Engineer: The target is a helix-turn-helix transcriptional regulator from Actinomycetes.

Target sequence: MTDESARQFGAYLKDLRAQRKQSVRGLAASAGIDSGTVSRLEQGAIHAPSPDTLKQLSTALNVPLADLFAVVGYVTPQDLPSITPYIHAKYGHLPTQARIEIADYCNQVDSHYKTHLQEGGANEGYES

Starting binder: QSLMEKLREAYEDVLFEFKNKFWKEAKEEGKEEGLIEAANEKFKKNLPKFKEKLYKKYIKIILQ

Backbone model:
């Protein structure tokens, strides 16, 4: 991360913590990470937060992990291929309606993250 | 927990698994500068494996 993007992530993290009325120590305890690490993250002093740290913060703050990955700059898949050919090849014995329903659920997950990530930090993402 | 919540959780679990693996690999290769960028390159190279693992997990959840 650049210095600027690390500070932007730190401000975002601080805002999430403040919304939940948590102290730095309180968040650190909830996430199971050192409070010094939380402080350094909020100050923009950590330029490559590990996925483990982001997962711990996601759980403690009840924020989707994919959101934290996107803000930090980890790439996420933008265009997953349709699951329909995969279902047809591996699960062709299922009734046609069942295969349609499976594909519909998978498309909903893909659409959720595609829309959410494309609208990114400028608009706080998708309303839900 | 709704089915859609379970599926979204599965997406994030598989995403975490791949991101964490490649972050650790890049760090072990001494790529302390640009570590996120190096991990991203590894993830893009392995996108087919990510999709395969994700789709297997989706179908297992839906058919339970």
């Amino acid at each position: 991360m650049t210095d600027e993007s690390a500070r932007q992530f730190g401000a975002y993290l601080k805002d999430l913590r403040a919304q939940r009325k948590q102290s730095v120590r309180g968040l650190a305890a909830s996430a199971g990470i050192d409070s010094g690490t939380v402080s350094r993250l909020e100050q923009g002093a950590i330029h490559a937060p590990s996925p483990d740290t982001l997962k711990q913060l996601s759980t403690a703050l009840n924020v989707p992990l994919a959101d934290l990955f996107a803000v930090v700059g980890y790439v996420t898949p933008q265009d997953l291929p349709s699951i329909t050919p995969y279902i047809h090849a591996k699960y062709g014995h299922l009734p046609t309606q069942a295969r349609i329903e499976i594909a519909d659920y998978c498309n909903q997950v893909d659409s959720h993250y595609k829309t959410h990530l494309q609208e990114g930090g400028a608009n706080e993402g998708y309303e839900s | 927990q709704s089915l859609m919540e379970k599926l979204r959780e599965a997406y994030e679990d598989v995403l975490f698994e791949f991101k964490n693996k490649f972050w650790k690999e890049a760090k072990e290769e001494g790529k302390e500068e640009g570590l996120i960028e190096a991990a991203n390159e590894k993830f893009k190279k392995n996108l087919p494996k990510f999709k395969e693992k994700l789709y297997k997990k989706y179908i297992k959840i839906i058919l339970q």

Analyst: Every structure and effect on binding here is computed rather than measured.

Engineer: In the binder's first helix, Leu7 touches target Tyr105 and Val109, and Leu15 touches target Phe69. Does Leu7→Asn + Leu15→His make a stronger partner?

Analyst: No, a weaker one is predicted, so the starting design remains the reference. Asn7 hydrogen-bonds to target Tyr105, and His15 meets target Phe69 and Pro77. Polar groups probably suit these greasy surfaces less well than leucine.

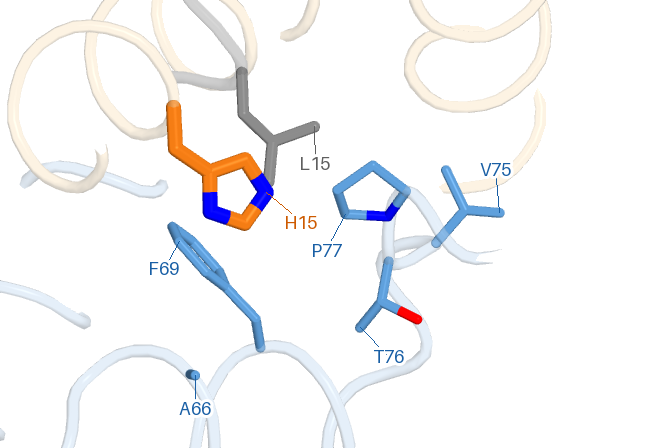
Leu15→His, with the old side chain gray, the new one orange, and target residues including Phe69 and Pro77 blue. These views use one predicted model apiece and draw its polar contacts as dashes; a bond that most other predictions lack is treated as absent in the text.

Engineer: Binder Leu63, in the second helix, rests against target Tyr91 and Leu94. What is your verdict on Leu15→Pro + Leu63→Phe?

Analyst: Very unfavourable; predicted binding falls sharply. No reliable pose emerges. Proline may disrupt the first helix, though its effect isn't isolated.

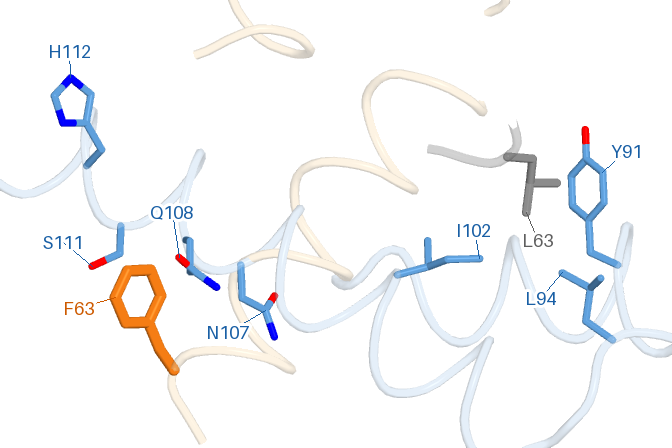
Leu63→Phe, overlaid on the earlier pose near target Tyr91 and Leu94.

Engineer: In the second helix, Asn40 hydrogen-bonds to the target backbone at Gly73 and Val75, while Phe50 touches target Pro77 and Leu80. Does Asn40→Gln + Phe50→Gln improve binding, or is it a liability?

Analyst: It's a large predicted liability, leaving the binder's placement uncertain. Glutamine may be too long for those backbone bonds and too polar to replace the ring.

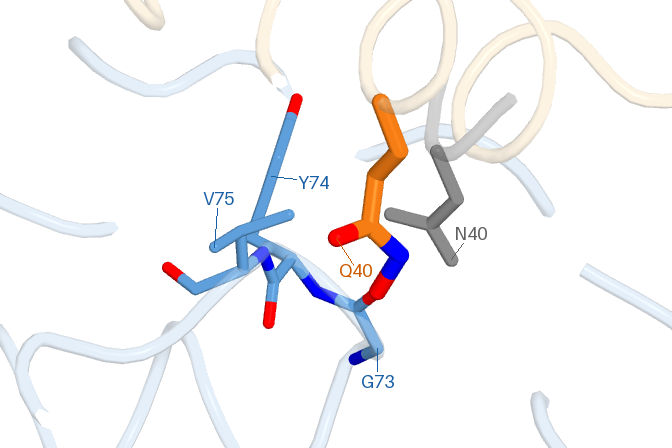
Asn40→Gln beside target Gly73, Tyr74 and Val75.

Engineer: Second-helix Tyr55 touches target Ile83 and Tyr86 and hydrogen-bonds to the backbone of target Pro81. Is Leu7→His + Tyr55→Phe a stronger partner than the reference?

Analyst: No, it's modelled as weaker. His7 hydrogen-bonds to target Tyr105, while Phe55 meets target Ile83 and Cys106 but lacks the hydroxyl for the backbone bond. That loss, or polarity at binder position 7 again, could be responsible.

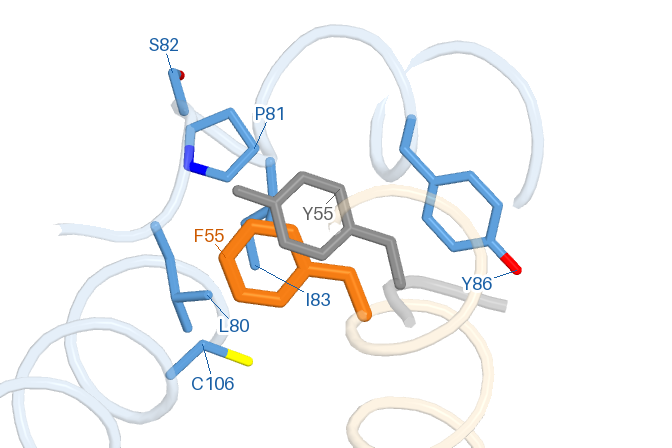
Tyr55→Phe among target Pro81, Ile83, Tyr86 and Cys106.

Engineer: Second-helix Leu35 touches target Ala48, and Leu15 still meets target Phe69. How do you judge Leu15→Arg + Leu35→Thr?

Analyst: Unfavourable; computed binding drops steeply, with no dependable pose. Putting a charge beside target Phe69 while shrinking another hydrophobic contact is plausibly costly.

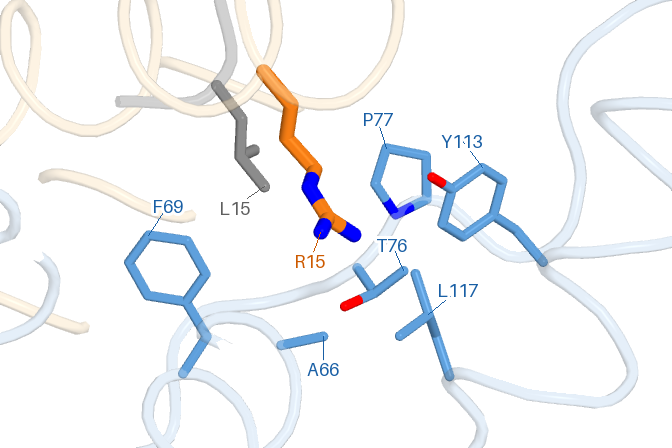
Leu15→Arg near target Ala66, Phe69 and Pro77.

Engineer: First-helix Trp23 lies against target Ser50, Pro51 and Tyr74, hydrogen-bonding to the last. Leu63 still meets target Tyr91 and Leu94. Does Trp23→Tyr + Leu63→Asn help or hurt?

Analyst: It improves predicted binding and becomes the reference. Tyr23 keeps those neighbours and hydrogen-bonds to the backbone of target Ala48, while Asn63 makes no lasting contact. The new bond may explain the gain, but this step can't separate the substitutions.

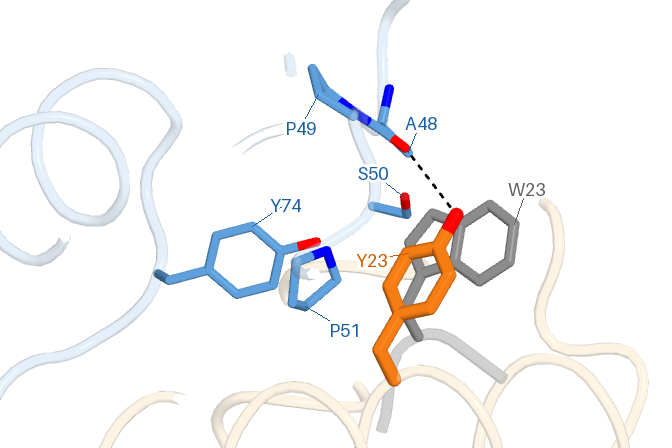
Trp23→Tyr with target Ala48, Ser50, Pro51 and Tyr74.

Engineer: In the second helix, Ala39 only grazes target Tyr74, and Lys44 touches target Val75. Does Ala39→Val + Lys44→Leu give a stronger partner?

Analyst: Yes, a stronger one is predicted, and both carry forward. Val39 sits against target Tyr74, and Leu44 against target Val75. Together they probably cover this hydrophobic loop better.

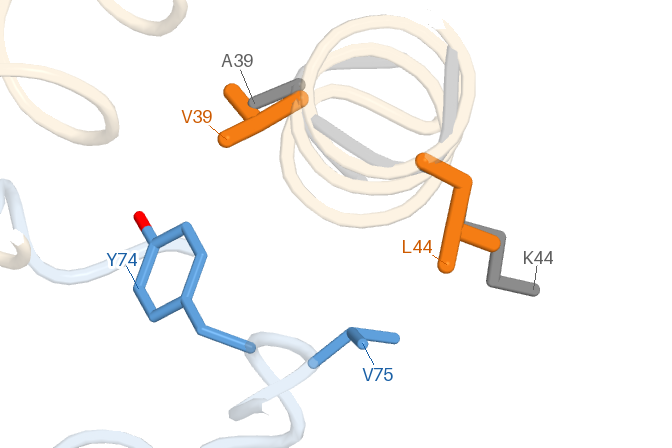
Ala39→Val + Lys44→Leu at target Tyr74 and Val75, with the old binder overlaid on the new pose.

Engineer: Binder Tyr23 and Asn40 both hydrogen-bond to the target backbone. What verdict does Tyr23→Asp + Asn40→Val get?

Analyst: Strongly unfavourable; expected binding goes far down, and no trustworthy pose remains. Aspartate probably lacks tyrosine's reach, and valine's side chain cannot hydrogen-bond.

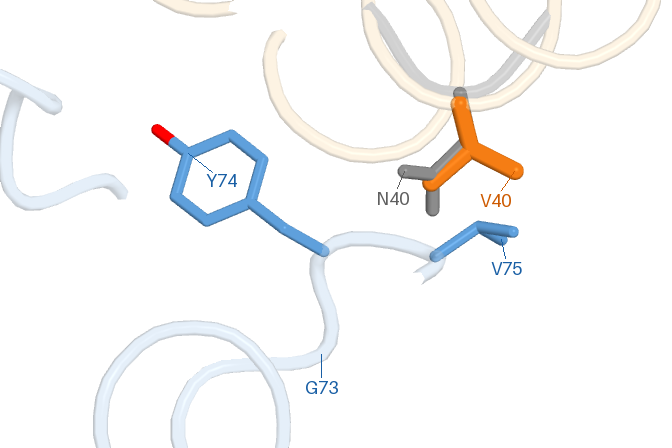
Asn40→Val, overlaid on the earlier pose beside target Gly73, Tyr74 and Val75.

Engineer: First-helix Lys19 touches target Pro51, Phe69 and Tyr74 and bonds to the backbone of target Val75. Ala26, on the same helix, has no stable contact. Is Lys19→Phe + Ala26→Leu an improvement or a liability?

Analyst: A predicted improvement, and the new reference. Phe19 keeps those neighbours without the bond, and Leu26 stays off the interface. A ring likely suits this aromatic patch better than a charge, though Leu26 could contribute indirectly.

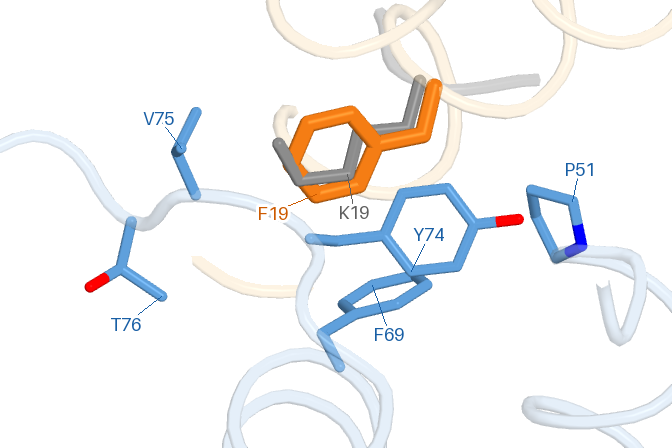
Lys19→Phe among target Pro51, Phe69 and Tyr74.

Engineer: First-helix Tyr11 now touches target Leu80, and second-helix Lys51 forms a salt bridge with target Asp79. Does Tyr11→Gln + Lys51→Phe make a stronger partner?

Analyst: No, an equivalent one by prediction, so the reference stays. Gln11 meets target Pro77, and Phe51 meets target Pro81, Ile83 and Tyr86. New packing may offset the lost salt bridge.

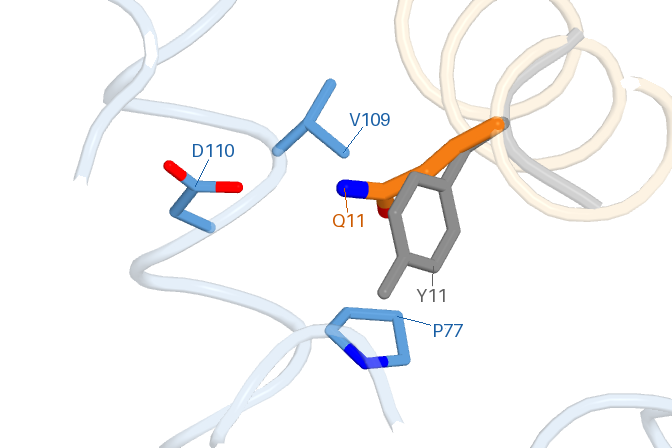
Tyr11→Gln near target Pro77 and Val109, with the old binder overlaid on the new pose.

Engineer: First-helix Arg8 brushes target Tyr113, and second-helix Ile36 touches target Met1, Ala48 and Tyr74. Your verdict on Arg8→Val + Ile36→Val?

Analyst: Neutral; computed binding is flat, and neither is kept. Val8 makes no persistent contact, while Val36 retains isoleucine's partners, so apparently little is lost.

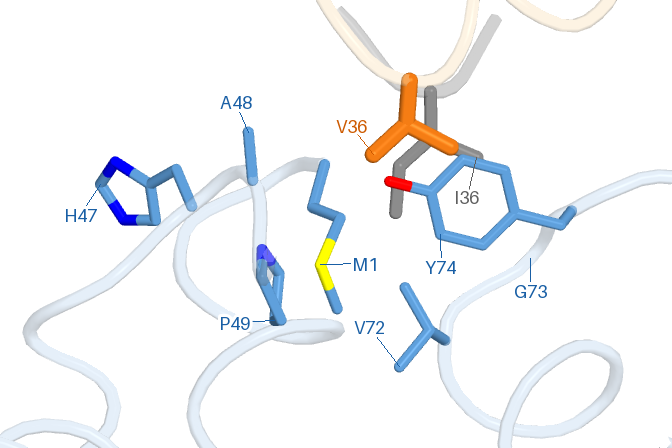
Ile36→Val beside target Met1, Ala48 and Tyr74.

Engineer: First-helix Met4 touches target Tyr105, and second-helix Phe43 touches target Val75 and Pro77. Does Met4→Leu + Phe43→Met help or hurt?

Analyst: Neither; it's predicted to be neutral, and the reference holds. Leu4 still meets target Tyr105, while Met43 only skims target Val75. Gains elsewhere, including a bond from binder Tyr55 to the backbone of target Pro81, may compensate.

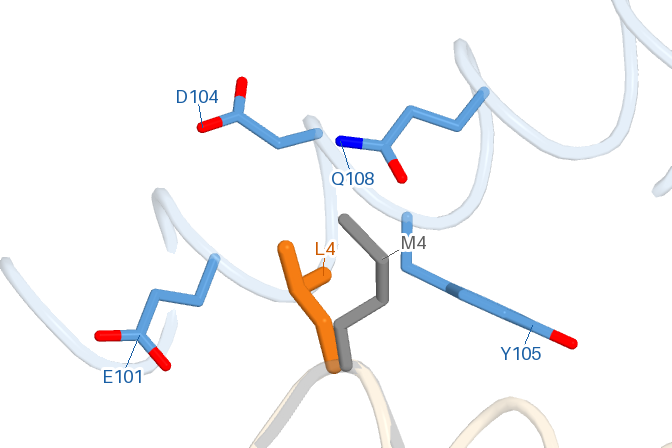
Met4→Leu near target Tyr105 and Gln108, with the old binder overlaid on the new pose.

Engineer: With Met4 against target Tyr105 and Phe19 in the target's aromatic patch, does Met4→Arg + Phe19→Tyr give a stronger partner?

Analyst: No, it's modelled as equivalent and isn't adopted. Arg4 touches target Val109. Tyr19 keeps the ring contacts and bonds to the backbone of target Val75, suggesting the ring matters more than that bond.

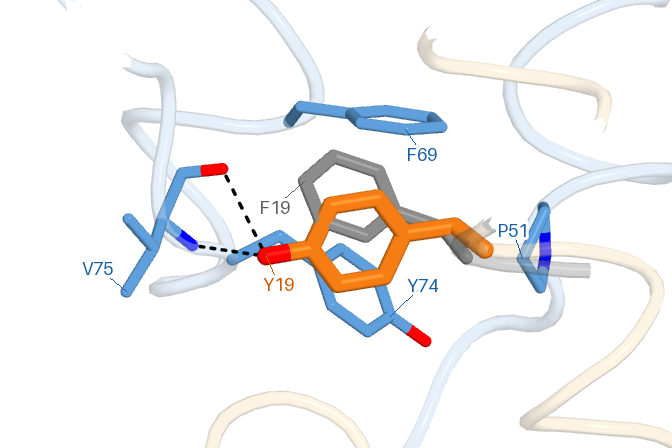
Phe19→Tyr with target Pro51, Phe69, Tyr74 and Val75.

Engineer: First-helix Asn20 touches target Pro51, and Tyr11 touches target Leu80. How do you rate Tyr11→Phe + Asn20→Leu?

Analyst: Neutral; predicted binding is level, so the reference stands. The pose shifts, with Phe11 on target Pro77 and Leu20 on target Pro51 and Asp52. Binder Lys24 loses its salt bridge to target Asp52, perhaps cancelling any packing gain.

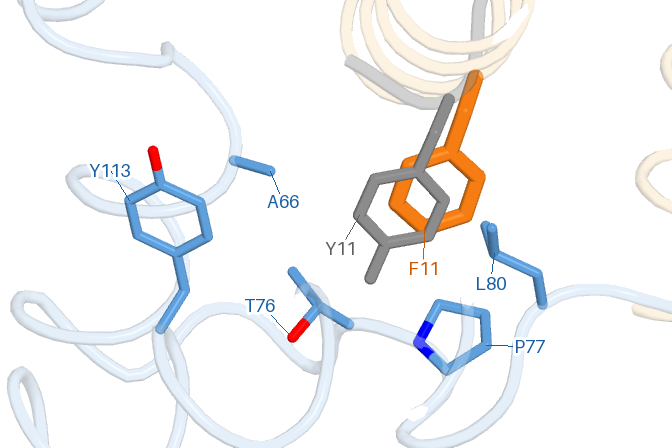
Tyr11→Phe near target Pro77 and Leu80.

Engineer: Binder Leu44 touches target Val75, and Lys51 pairs with target Asp79. Is Leu44→Val + Lys51→Ser a benefit or a liability?

Analyst: Neither, by prediction, and it isn't carried forward. The binder shifts, Val44 loses steady contact, and Ser51 meets target Tyr86. The contacts don't explain why those losses are tolerated.

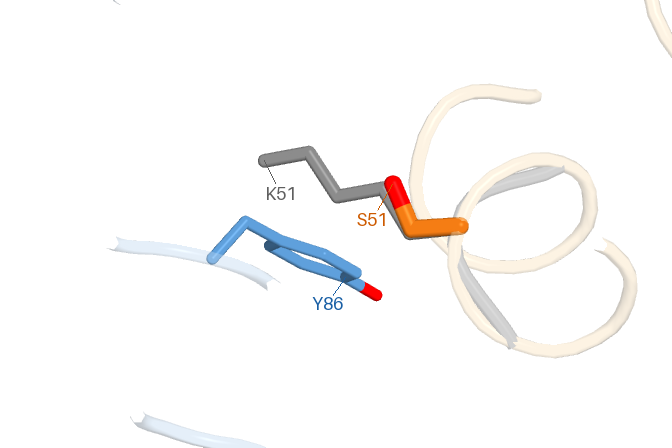
Lys51→Ser beside target Tyr86, with the old binder overlaid on the new pose.

Engineer: First-helix Phe16 touches target Pro51, Asp52, Lys55, Leu65 and Phe69, and Asn40 retains its backbone bonds. Does Phe16→Thr + Asn40→Leu make a stronger partner?

Analyst: No, a far weaker one is predicted. In a shifted pose, Thr16 reaches only target Pro51 and Lys55, and Leu40 touches target Tyr74 without those bonds. Binder Glu12 also loses its bond to the backbone of target Ala66. Removing the ring, the amide or both probably loosens the interface.

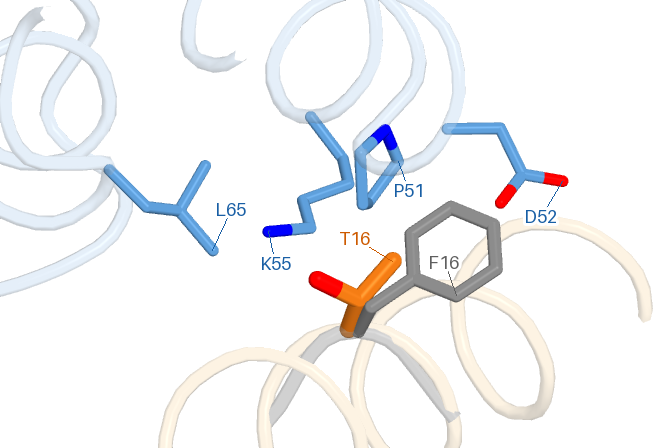
Phe16→Thr near target Pro51, Asp52, Lys55 and Leu65, with the old binder overlaid on the new pose.

Engineer: Which design is best overall?

Analyst: The one carrying Lys19→Phe + Trp23→Tyr + Ala26→Leu + Ala39→Val + Lys44→Leu + Leu63→Asn. It is predicted to bind far better than the start, with a confidently modelled interface.

Final binder: QSLMEKLREAYEDVLFEFFNKFYKELKEEGKEEGLIEAVNEKFLKNLPKFKEKLYKKYIKIINQ

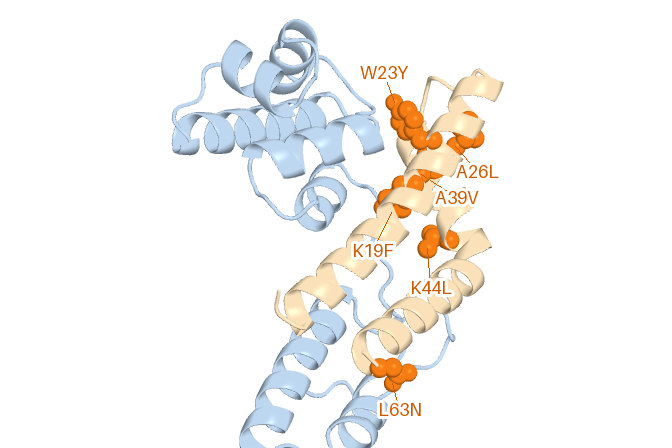
The final complex, with the target pale blue, the binder pale orange and the changed side chains as orange spheres.

Engineer: What does this target want from a binder?

Analyst: The predictions favour aromatic rings at binder positions 16, 19 and 23, gathered around target Pro51 and its neighbours, with Tyr23 bonding to the backbone of target Ala48. They also favour hydrophobic side chains at binder positions 36, 39 and 44 along target Tyr74 and Val75. Binder Asn40 and Glu12 supply further hydrogen bonds to the target backbone, while binder positions 4, 8, 11 and 51 appear tolerant.

They argue against polar residues in place of binder Leu7 or Leu15, proline at 15, small polar residues at 16 or 23, and replacing Asn40, where every step fares far worse. Because the substitutions come in pairs, each single-position preference remains an inference.